Interviewer: The target is a cyclase/dehydrase from Nitrososphaerota, possibly just one domain of it: MGKVSRTIIMEAPVDDVFMYYARPEHVAGHFPEEAKMKVIPIKITEGWGVGTVMRIIGEFGGRTMQWDSITCEVTKNKKIVSKAMNGPFKKNVITVEFKEINDSTEVTFEADYILPQSIIGIIIDRLHVRKQVINGMDSSLQEVKKSVEEKHKEAVKEITVESKN

The starting binder is this minibinder: VNIDKLSDEYAVQSVVALLEERGGDAREEARELFRRLRRRGVSARRILEVFEAFEDAELVRVAREILAELDAAEAQ

The predicted pose of the binder on its target:
């Protein structure tokens, strides 16, 4: 069973970080082009919650793979869980967990997946896929970190300017 | 699982996948695959190096147990 977990600190309140992850339009920005993944919203439920479907398209070993991921659990400011509904993985469960630490947020991004031996007659390099998953998760975390921290700094700056007036 | 036309690394990765998917149900098949890998010249150290790269302590523990069983069986 392939299980990869990445943890970083984001210098922003947990509510800001969680809401960034919960909004489907931000999911497309979580995976930069060098990770060679696209995330396309297919269905967005009211409240950005359970039942939301994203189409994932990525390159692995020069092969394009595609699957749909459905949000199956949302606990406000704590956890978002999604799983693959189809595609090449026998299992693909993604968990994002949030923990408030002072004025910052600890984010743990976890992928729990099972790869088949081959896809369309092509043997899967499991270690290469693992490295791609790790790199994509790290890139996604850094993109979110940059975005939410910049938004928080701007909000704090505006409050400070108003208080001086 | 057919390892005959796979590189040594991909063959060992296939055993990792077998154990990941089936757990204990696949233990006997994994042992036979390790025996075949050993016969074609893949060392126990090489097998463990590939398993260790997946960073799953339970998989490594199972692989060590199977390799030890093979060593014991060959010694008699």
């Amino acid at each position: 069973m392939g299980k990869v977990s990445r943890t970083i600190i984001m210098e922003a309140p947990v509510d800001d970080v969680f809401m960034y992850y919960a909004r489907p339009e931000h999911v497309a920005g979580h995976f930069p082009e060098e990770a060679k993944m696209k995330v396309i919203p297919i269905k967005i439920t009211e409240g950005w919650g359970v039942g939301t479907v994203m189409r994932i398209i990525g390159e692995f070993g020069g092969r394009t793979m595609q699957w749909d991921s459905i949000t199956c659990e949302v606990t406000k400011n704590k956890k978002i869980v999604s799983k693959a509904m189809n595609g090449p993985f026998k299992k693909n469960v993604i968990t994002v967990e949030f923990k408030e630490i002072n004025d910052s947020t600890e984010v743990t991004f976890e992928a729990d997946y099972i790869l088949p031996q081959s896809i369309i007659g092509i043997i899967i390099d499991r270690l290469h896929v693992r490295k791609q998953v790790i790199n994509g998760m790290d890139s996604s975390l850094q993109e979110v970190k940059k975005s939410v921290e910049e938004k928080h700094k701007e909000a704090v700056k505006e409050i400070t300017v108003e208080s001086k007036n | 699982v057919n390892i005959d036309k796979l590189s040594d690394e991909y063959a060992v990765q296939s055993v990792v996948a077998l154990l990941e998917e089936r757990g204990g149900d696949a233990r006997e098949e994994a042992r036979e695959l390790f025996r075949r890998l050993r016969r074609r010249g893949v060392s126990a150290r090489r097998i463990l190096e590939v398993f260790e790269a997946f960073e799953d302590a339970e998989l490594v523990r199972v692989a060590r147990e199977i390799l030890a069983e093979l060593d014991a069986a060959e010694a008699q």

Designer: All structures and binding changes here are computed rather than measured, and reflect how a structure prediction rates each variant's interface.

Interviewer: In the first round, is E20→F predicted to be deleterious to binding?

Designer: Yes, deleterious. The binder's E20, in helix 1, hydrogen-bonds to the backbone of target M1 and G2 and rests against M1. With phenylalanine, the model cannot place the binder reliably. A phenyl ring makes no such hydrogen bonds, which may explain the loss.

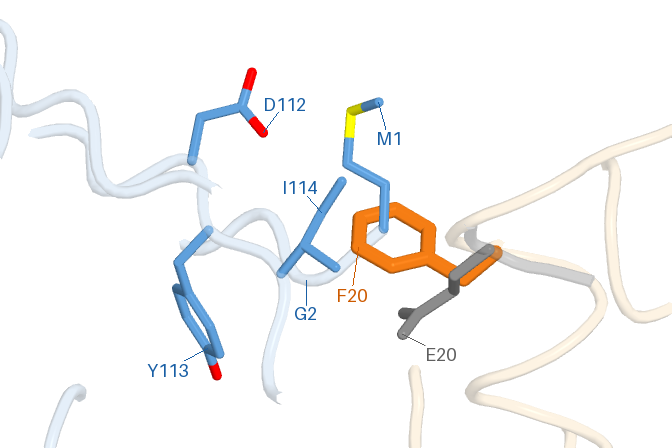
E20→F laid onto the earlier pose near target M1, G2 and Y113, with the old side chain gray, the new one orange and target residues blue. In every panel, a dashed line is a polar contact in that particular model; some don't hold up in repeat predictions, and the text doesn't count them.

Interviewer: Does F54→R represent a predicted improvement?

Designer: No, a large regression. F54, in the binder's helix 3, lies against target R126 and L127, and the arginine variant has no dependable pose. It probably gives up a useful hydrophobic surface while bringing positive charge close to target R126 and R130.

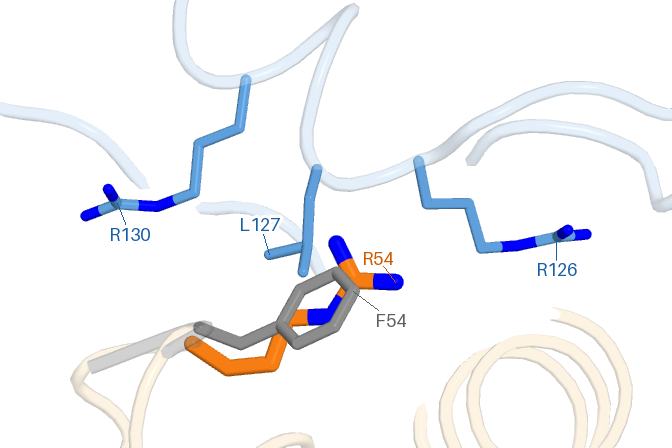
F54→R laid onto the earlier pose, with target R126, L127 and R130.

Interviewer: Is E20→D expected to increase affinity?

Designer: No, a large decrease is expected, and the binder's placement becomes uncertain. Aspartate keeps the charge but is one carbon shorter, so it may fall short of the backbone of target M1 and G2. Together with the phenylalanine result, that suggests this position needs both reach and a polar tip.

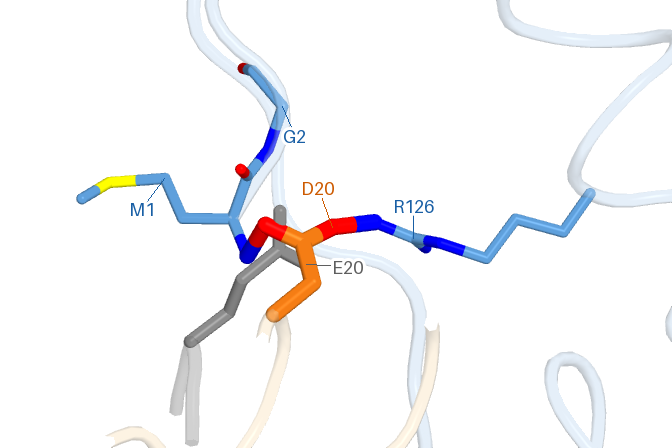
E20→D, with target M1, G2 and R126.

Interviewer: Does F54→H/E55→Y impair binding in the model?

Designer: Yes, severely. The binder's F54 leans on target R126 and L127, while E55, in the adjoining loop, forms a salt bridge with target R130. No convincing complex emerges once both change. Histidine is smaller and more polar than phenylalanine, and tyrosine is bulky and uncharged, but the blame cannot be divided between them.

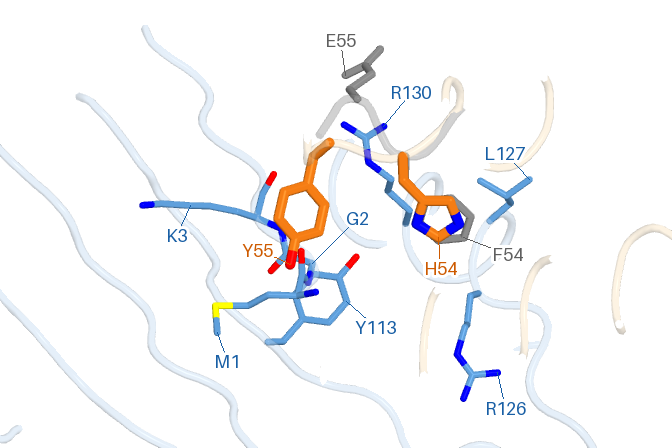
F54→H/E55→Y laid onto the earlier pose, with target residues including R126, L127 and R130.

Interviewer: True or false: D56→S would boost predicted affinity.

Designer: False; it stays about level. D56, in a binder loop, only grazes target M1, and serine makes no consistent contact, so there seems little to gain or lose. The starting sequence remains the working design.

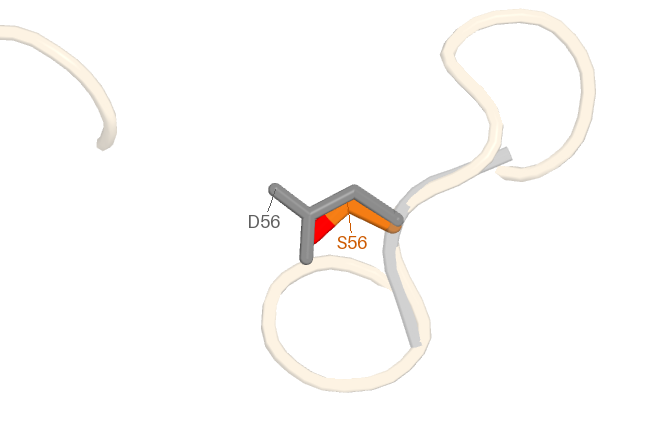
D56→S, with the old binder laid onto the new pose and no target residue close enough to draw.

Interviewer: Is E55→Q deleterious in the prediction?

Designer: No, it is advantageous. Binder residue 55 gives up its packing and salt bridge with target R130 and settles against target I134. Glutamine has glutamate's length without its charge, which may suit that hydrophobic neighbour.

Elsewhere, the binder's E20 takes over the salt bridge to R130 and shifts its packing from target M1 to G2, while binder L19 meets M1. Binder L6 loses contact with target I123, and binder Y10 loses its hydrogen bond to target D125. The gain may therefore come from this wider rearrangement. E55→Q enters the working design.

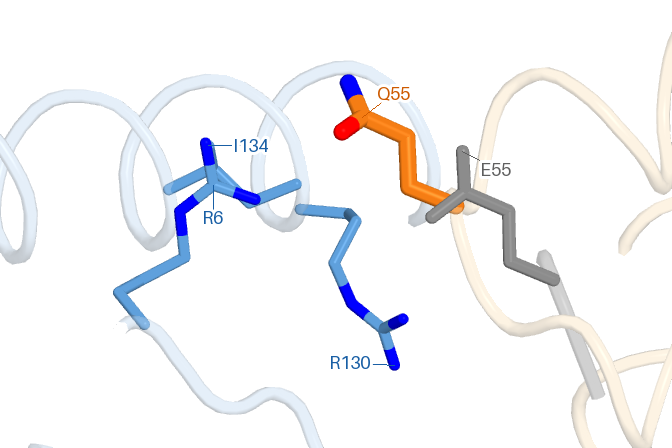
E55→Q, with target R6, R130 and I134.

Interviewer: Does E21→W/E58→M improve modelled binding?

Designer: No, it is a major regression. In the working design, helix 1's E21 touches target K90 and I114 and forms a salt bridge with K90. E58, in helix 4, touches target M1. The variant has no reliable pose. Tryptophan may be too bulky here, or removing two negative charges may be costly; the pair leaves that open.

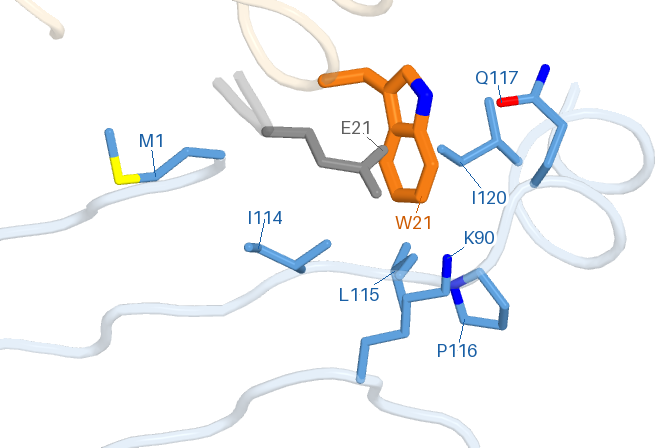
E21→W, with target residues including K90, I114 and L115.

Interviewer: Is F54→Q/E58→F expected to raise affinity?

Designer: No, a steep fall is expected. The binder's F54 now covers target R126, L127 and R130, with a backbone hydrogen bond to R130, and binder E58 sits against target M1. After the swaps, the model finds no trustworthy arrangement. Losing the ring at 54 would fit the arginine result, although the mutation at 58 could also contribute.

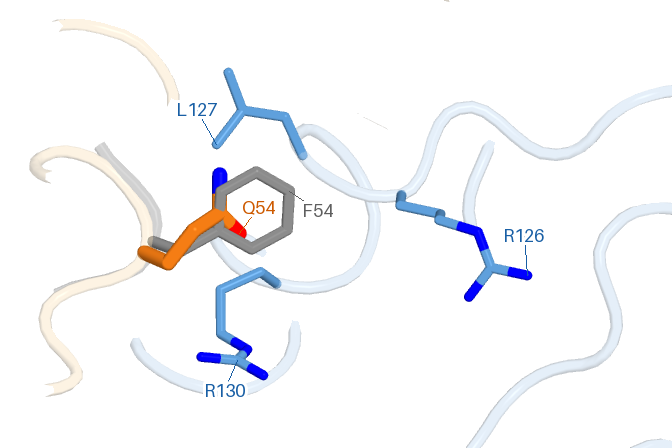
F54→Q laid onto the earlier pose, with target R126, L127 and R130.

Interviewer: Does E9→Q/Y10→H impair predicted binding?

Designer: Yes, it is impaired. Both positions are in the binder's helix 1. E9 sits near the like charge of target D125, whereas Q9 just brushes D125 and L127. H10 keeps tyrosine's contacts with target I123 and D125 and adds a hydrogen bond to D125. Those changes look favorable, so the local contacts do not explain the result. Farther along, binder L19 does lose touch with target M1.

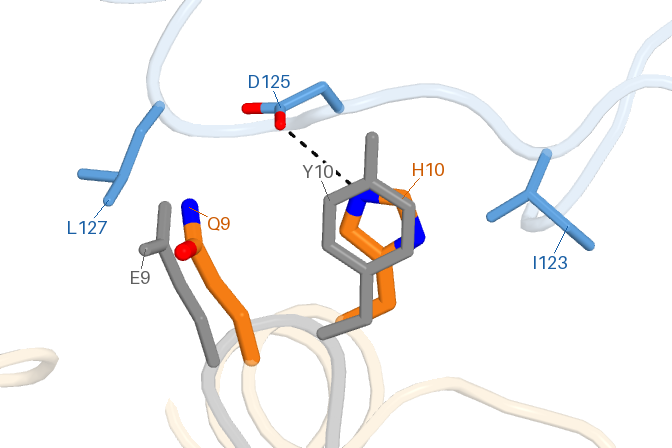
E9→Q/Y10→H, with target I123, D125 and L127.

Interviewer: True or false: Y10→K/A17→W would boost affinity in the model.

Designer: False; it drops sharply, and no clear binding pose remains. In the binder's helix 1, Y10 rests on target I123 and D125, and A17 on target R126. Tryptophan may not fit where a methyl group sat, and lysine lacks tyrosine's flat packing surface. Either could be responsible.

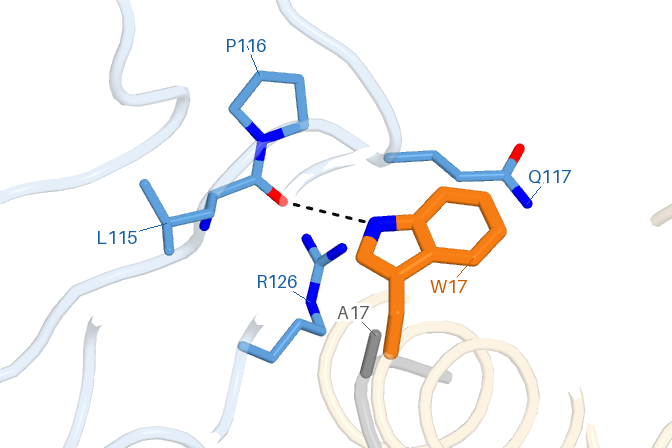
A17→W, with target L115, P116, Q117 and R126.

Interviewer: Is L19→F/E21→I predicted to be deleterious?

Designer: No, advantageous. Binder residue 21 trades the K90 salt bridge and I114 contact for packing against target L115, P116, Q117, I119 and I120. That mostly hydrophobic stretch plausibly suits a compact, branched side chain. Residue 19, also in helix 1, goes from packing against target M1 to a hydrogen bond between their backbones.

The binder's E20 gains packing and a hydrogen bond with target Y113, and its Y10 moves from target I123 to I124. Target D125 loses both its hydrogen bond with binder Q13 and its unfavorable closeness to binder E9. Neither mutation can be credited alone, and both join the working design.

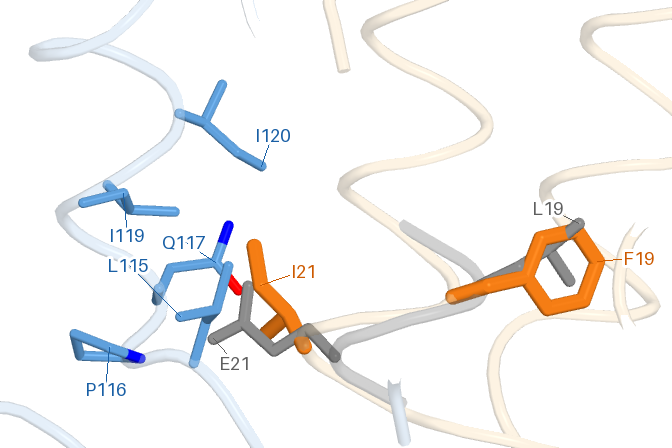
L19→F/E21→I, with the old binder laid onto the new pose beside target L115, P116, Q117, I119 and I120.

Interviewer: Is Q13→H an improvement in predicted binding?

Designer: No, it is far worse. Q13, in the binder's helix 1, hydrogen-bonds to the backbone of target R126 and L127 and lies against L127. Histidine leaves the pose unresolved, probably because its rigid ring cannot reproduce the reach and geometry of glutamine's amide.

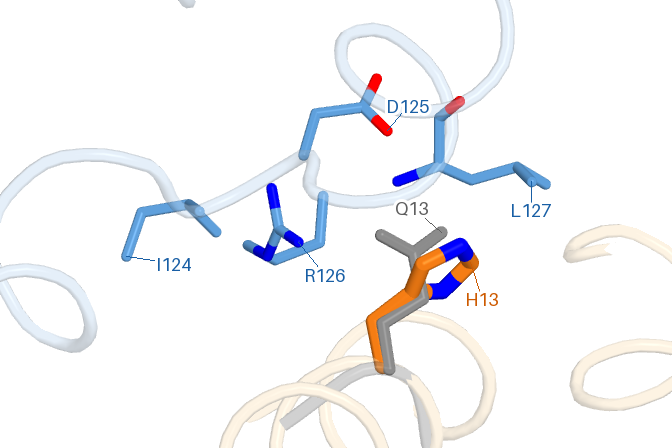
Q13→H laid onto the earlier pose, with target I124, D125, R126 and L127.

Interviewer: Is Q13→E/Q55→D expected to increase affinity?

Designer: No, a large decrease is expected, with no credible pose. Glutamate at binder position 13 keeps the shape that reaches the backbone of target R126 and L127, but cannot donate hydrogen bonds and puts negative charge near target D125. Binder Q55 now hydrogen-bonds to target R6 and touches I134, which a shorter, charged aspartate may do poorly. Their separate effects are unknown.

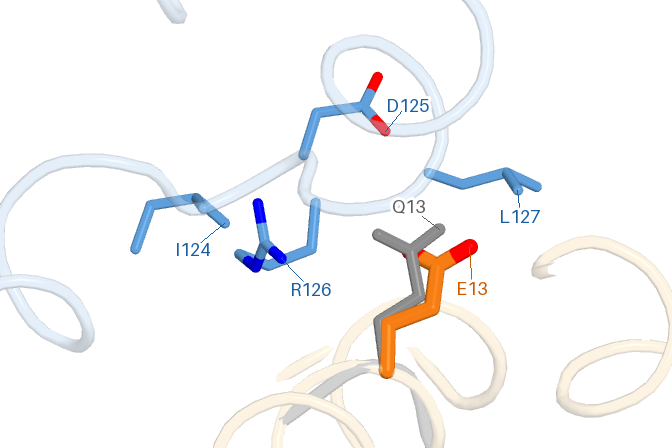
Q13→E laid onto the earlier pose, with target I124, D125, R126 and L127.

Interviewer: Does S14→K/F54→Y impair modelled binding?

Designer: No, it improves it. S14, in the binder's helix 1, has no lasting contact in the working design. The longer lysine packs against target I120 and hydrogen-bonds to its backbone, despite coming near the like charge of target R126. Binder Y54 loses contact with R126 but keeps target L127 and R130, including the backbone hydrogen bond, so a six-membered ring seems to preserve most of that packing.

Binder L18 also reaches I120. Binder Q13 regains its hydrogen bond to target D125 and loses the one to L127's backbone, while binder E9 again approaches D125. Both mutations are carried forward, with the credit belonging to the pair.

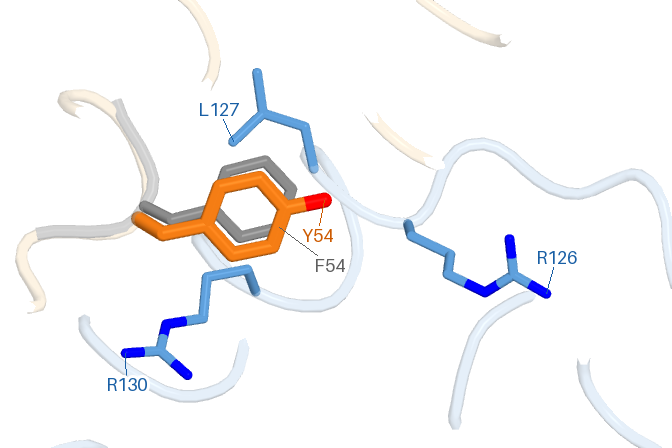
F54→Y, with target R126, L127 and R130.

Interviewer: True or false: L6→N would boost predicted affinity.

Designer: True, it goes up. Neither side chain at this binder loop position holds a steady contact, so the effect appears indirect. Binder V1 now meets target H128, and binder I3 meets target I124 and D125. Binder Y10 loses its packing with I124 and D125, and binder K14 its hydrogen bond to target I120. Asparagine may let the N-terminal loop lie differently. The mutation is kept.

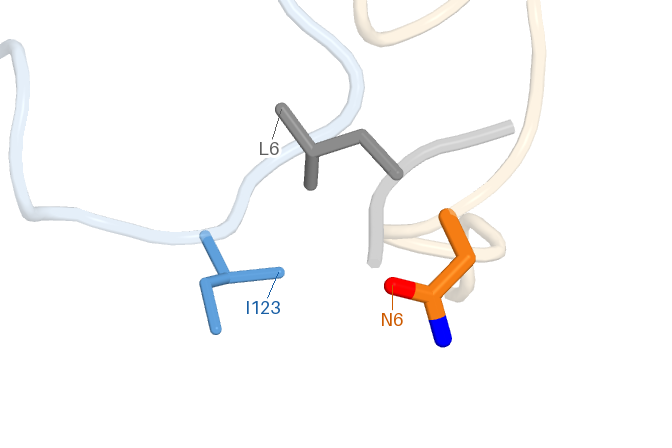
L6→N, with target I123.

Interviewer: Which design comes out best overall?

Designer: The one carrying L6→N, S14→K, L19→F, E21→I, F54→Y and E55→Q. It is predicted to bind far better than the start, and the model is confident in its interface: VNIDKNSDEYAVQKVVALFEIRGGDAREEARELFRRLRRRGVSARRILEVFEAYQDAELVRVAREILAELDAAEAQ

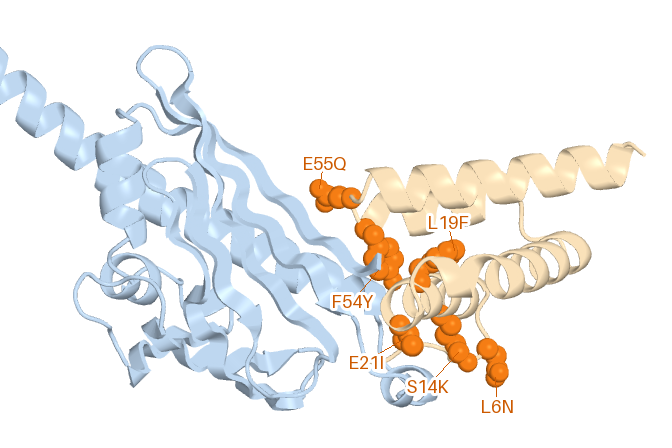
The final complex, with the target pale blue, the binder pale orange and side chains that differ from the start as orange spheres.

Interviewer: What does this target want from a binder?

Designer: The predictions favor an interface carried by helix 1 and binder residues 53 to 55. Along that helix, they favor glutamine at 13 for hydrogen bonds to target D125 and the R126 backbone, and glutamate at 20, which ends up against target Y113 and L115. With support only from paired mutations, they also favor tyrosine at 10 against target I123, lysine at 14 against I120, a small residue at 17 against R126, and isoleucine at 21 against the stretch from L115 to I120.

At binder position 54 they favor phenylalanine or tyrosine over target L127 and R130, and at 55 a neutral glutamine reaching target R6 and I134. Asparagine at 6 is preferred to leucine, with the binder's N-terminus lying along target I123 to H128.

They argue against histidine at 13, aspartate or phenylalanine at 20, and arginine at 54. Tryptophan at 17 or 21, glutamate at 13, histidine or glutamine at 54, and tyrosine or aspartate at 55 also look risky, though each appears only alongside another mutation.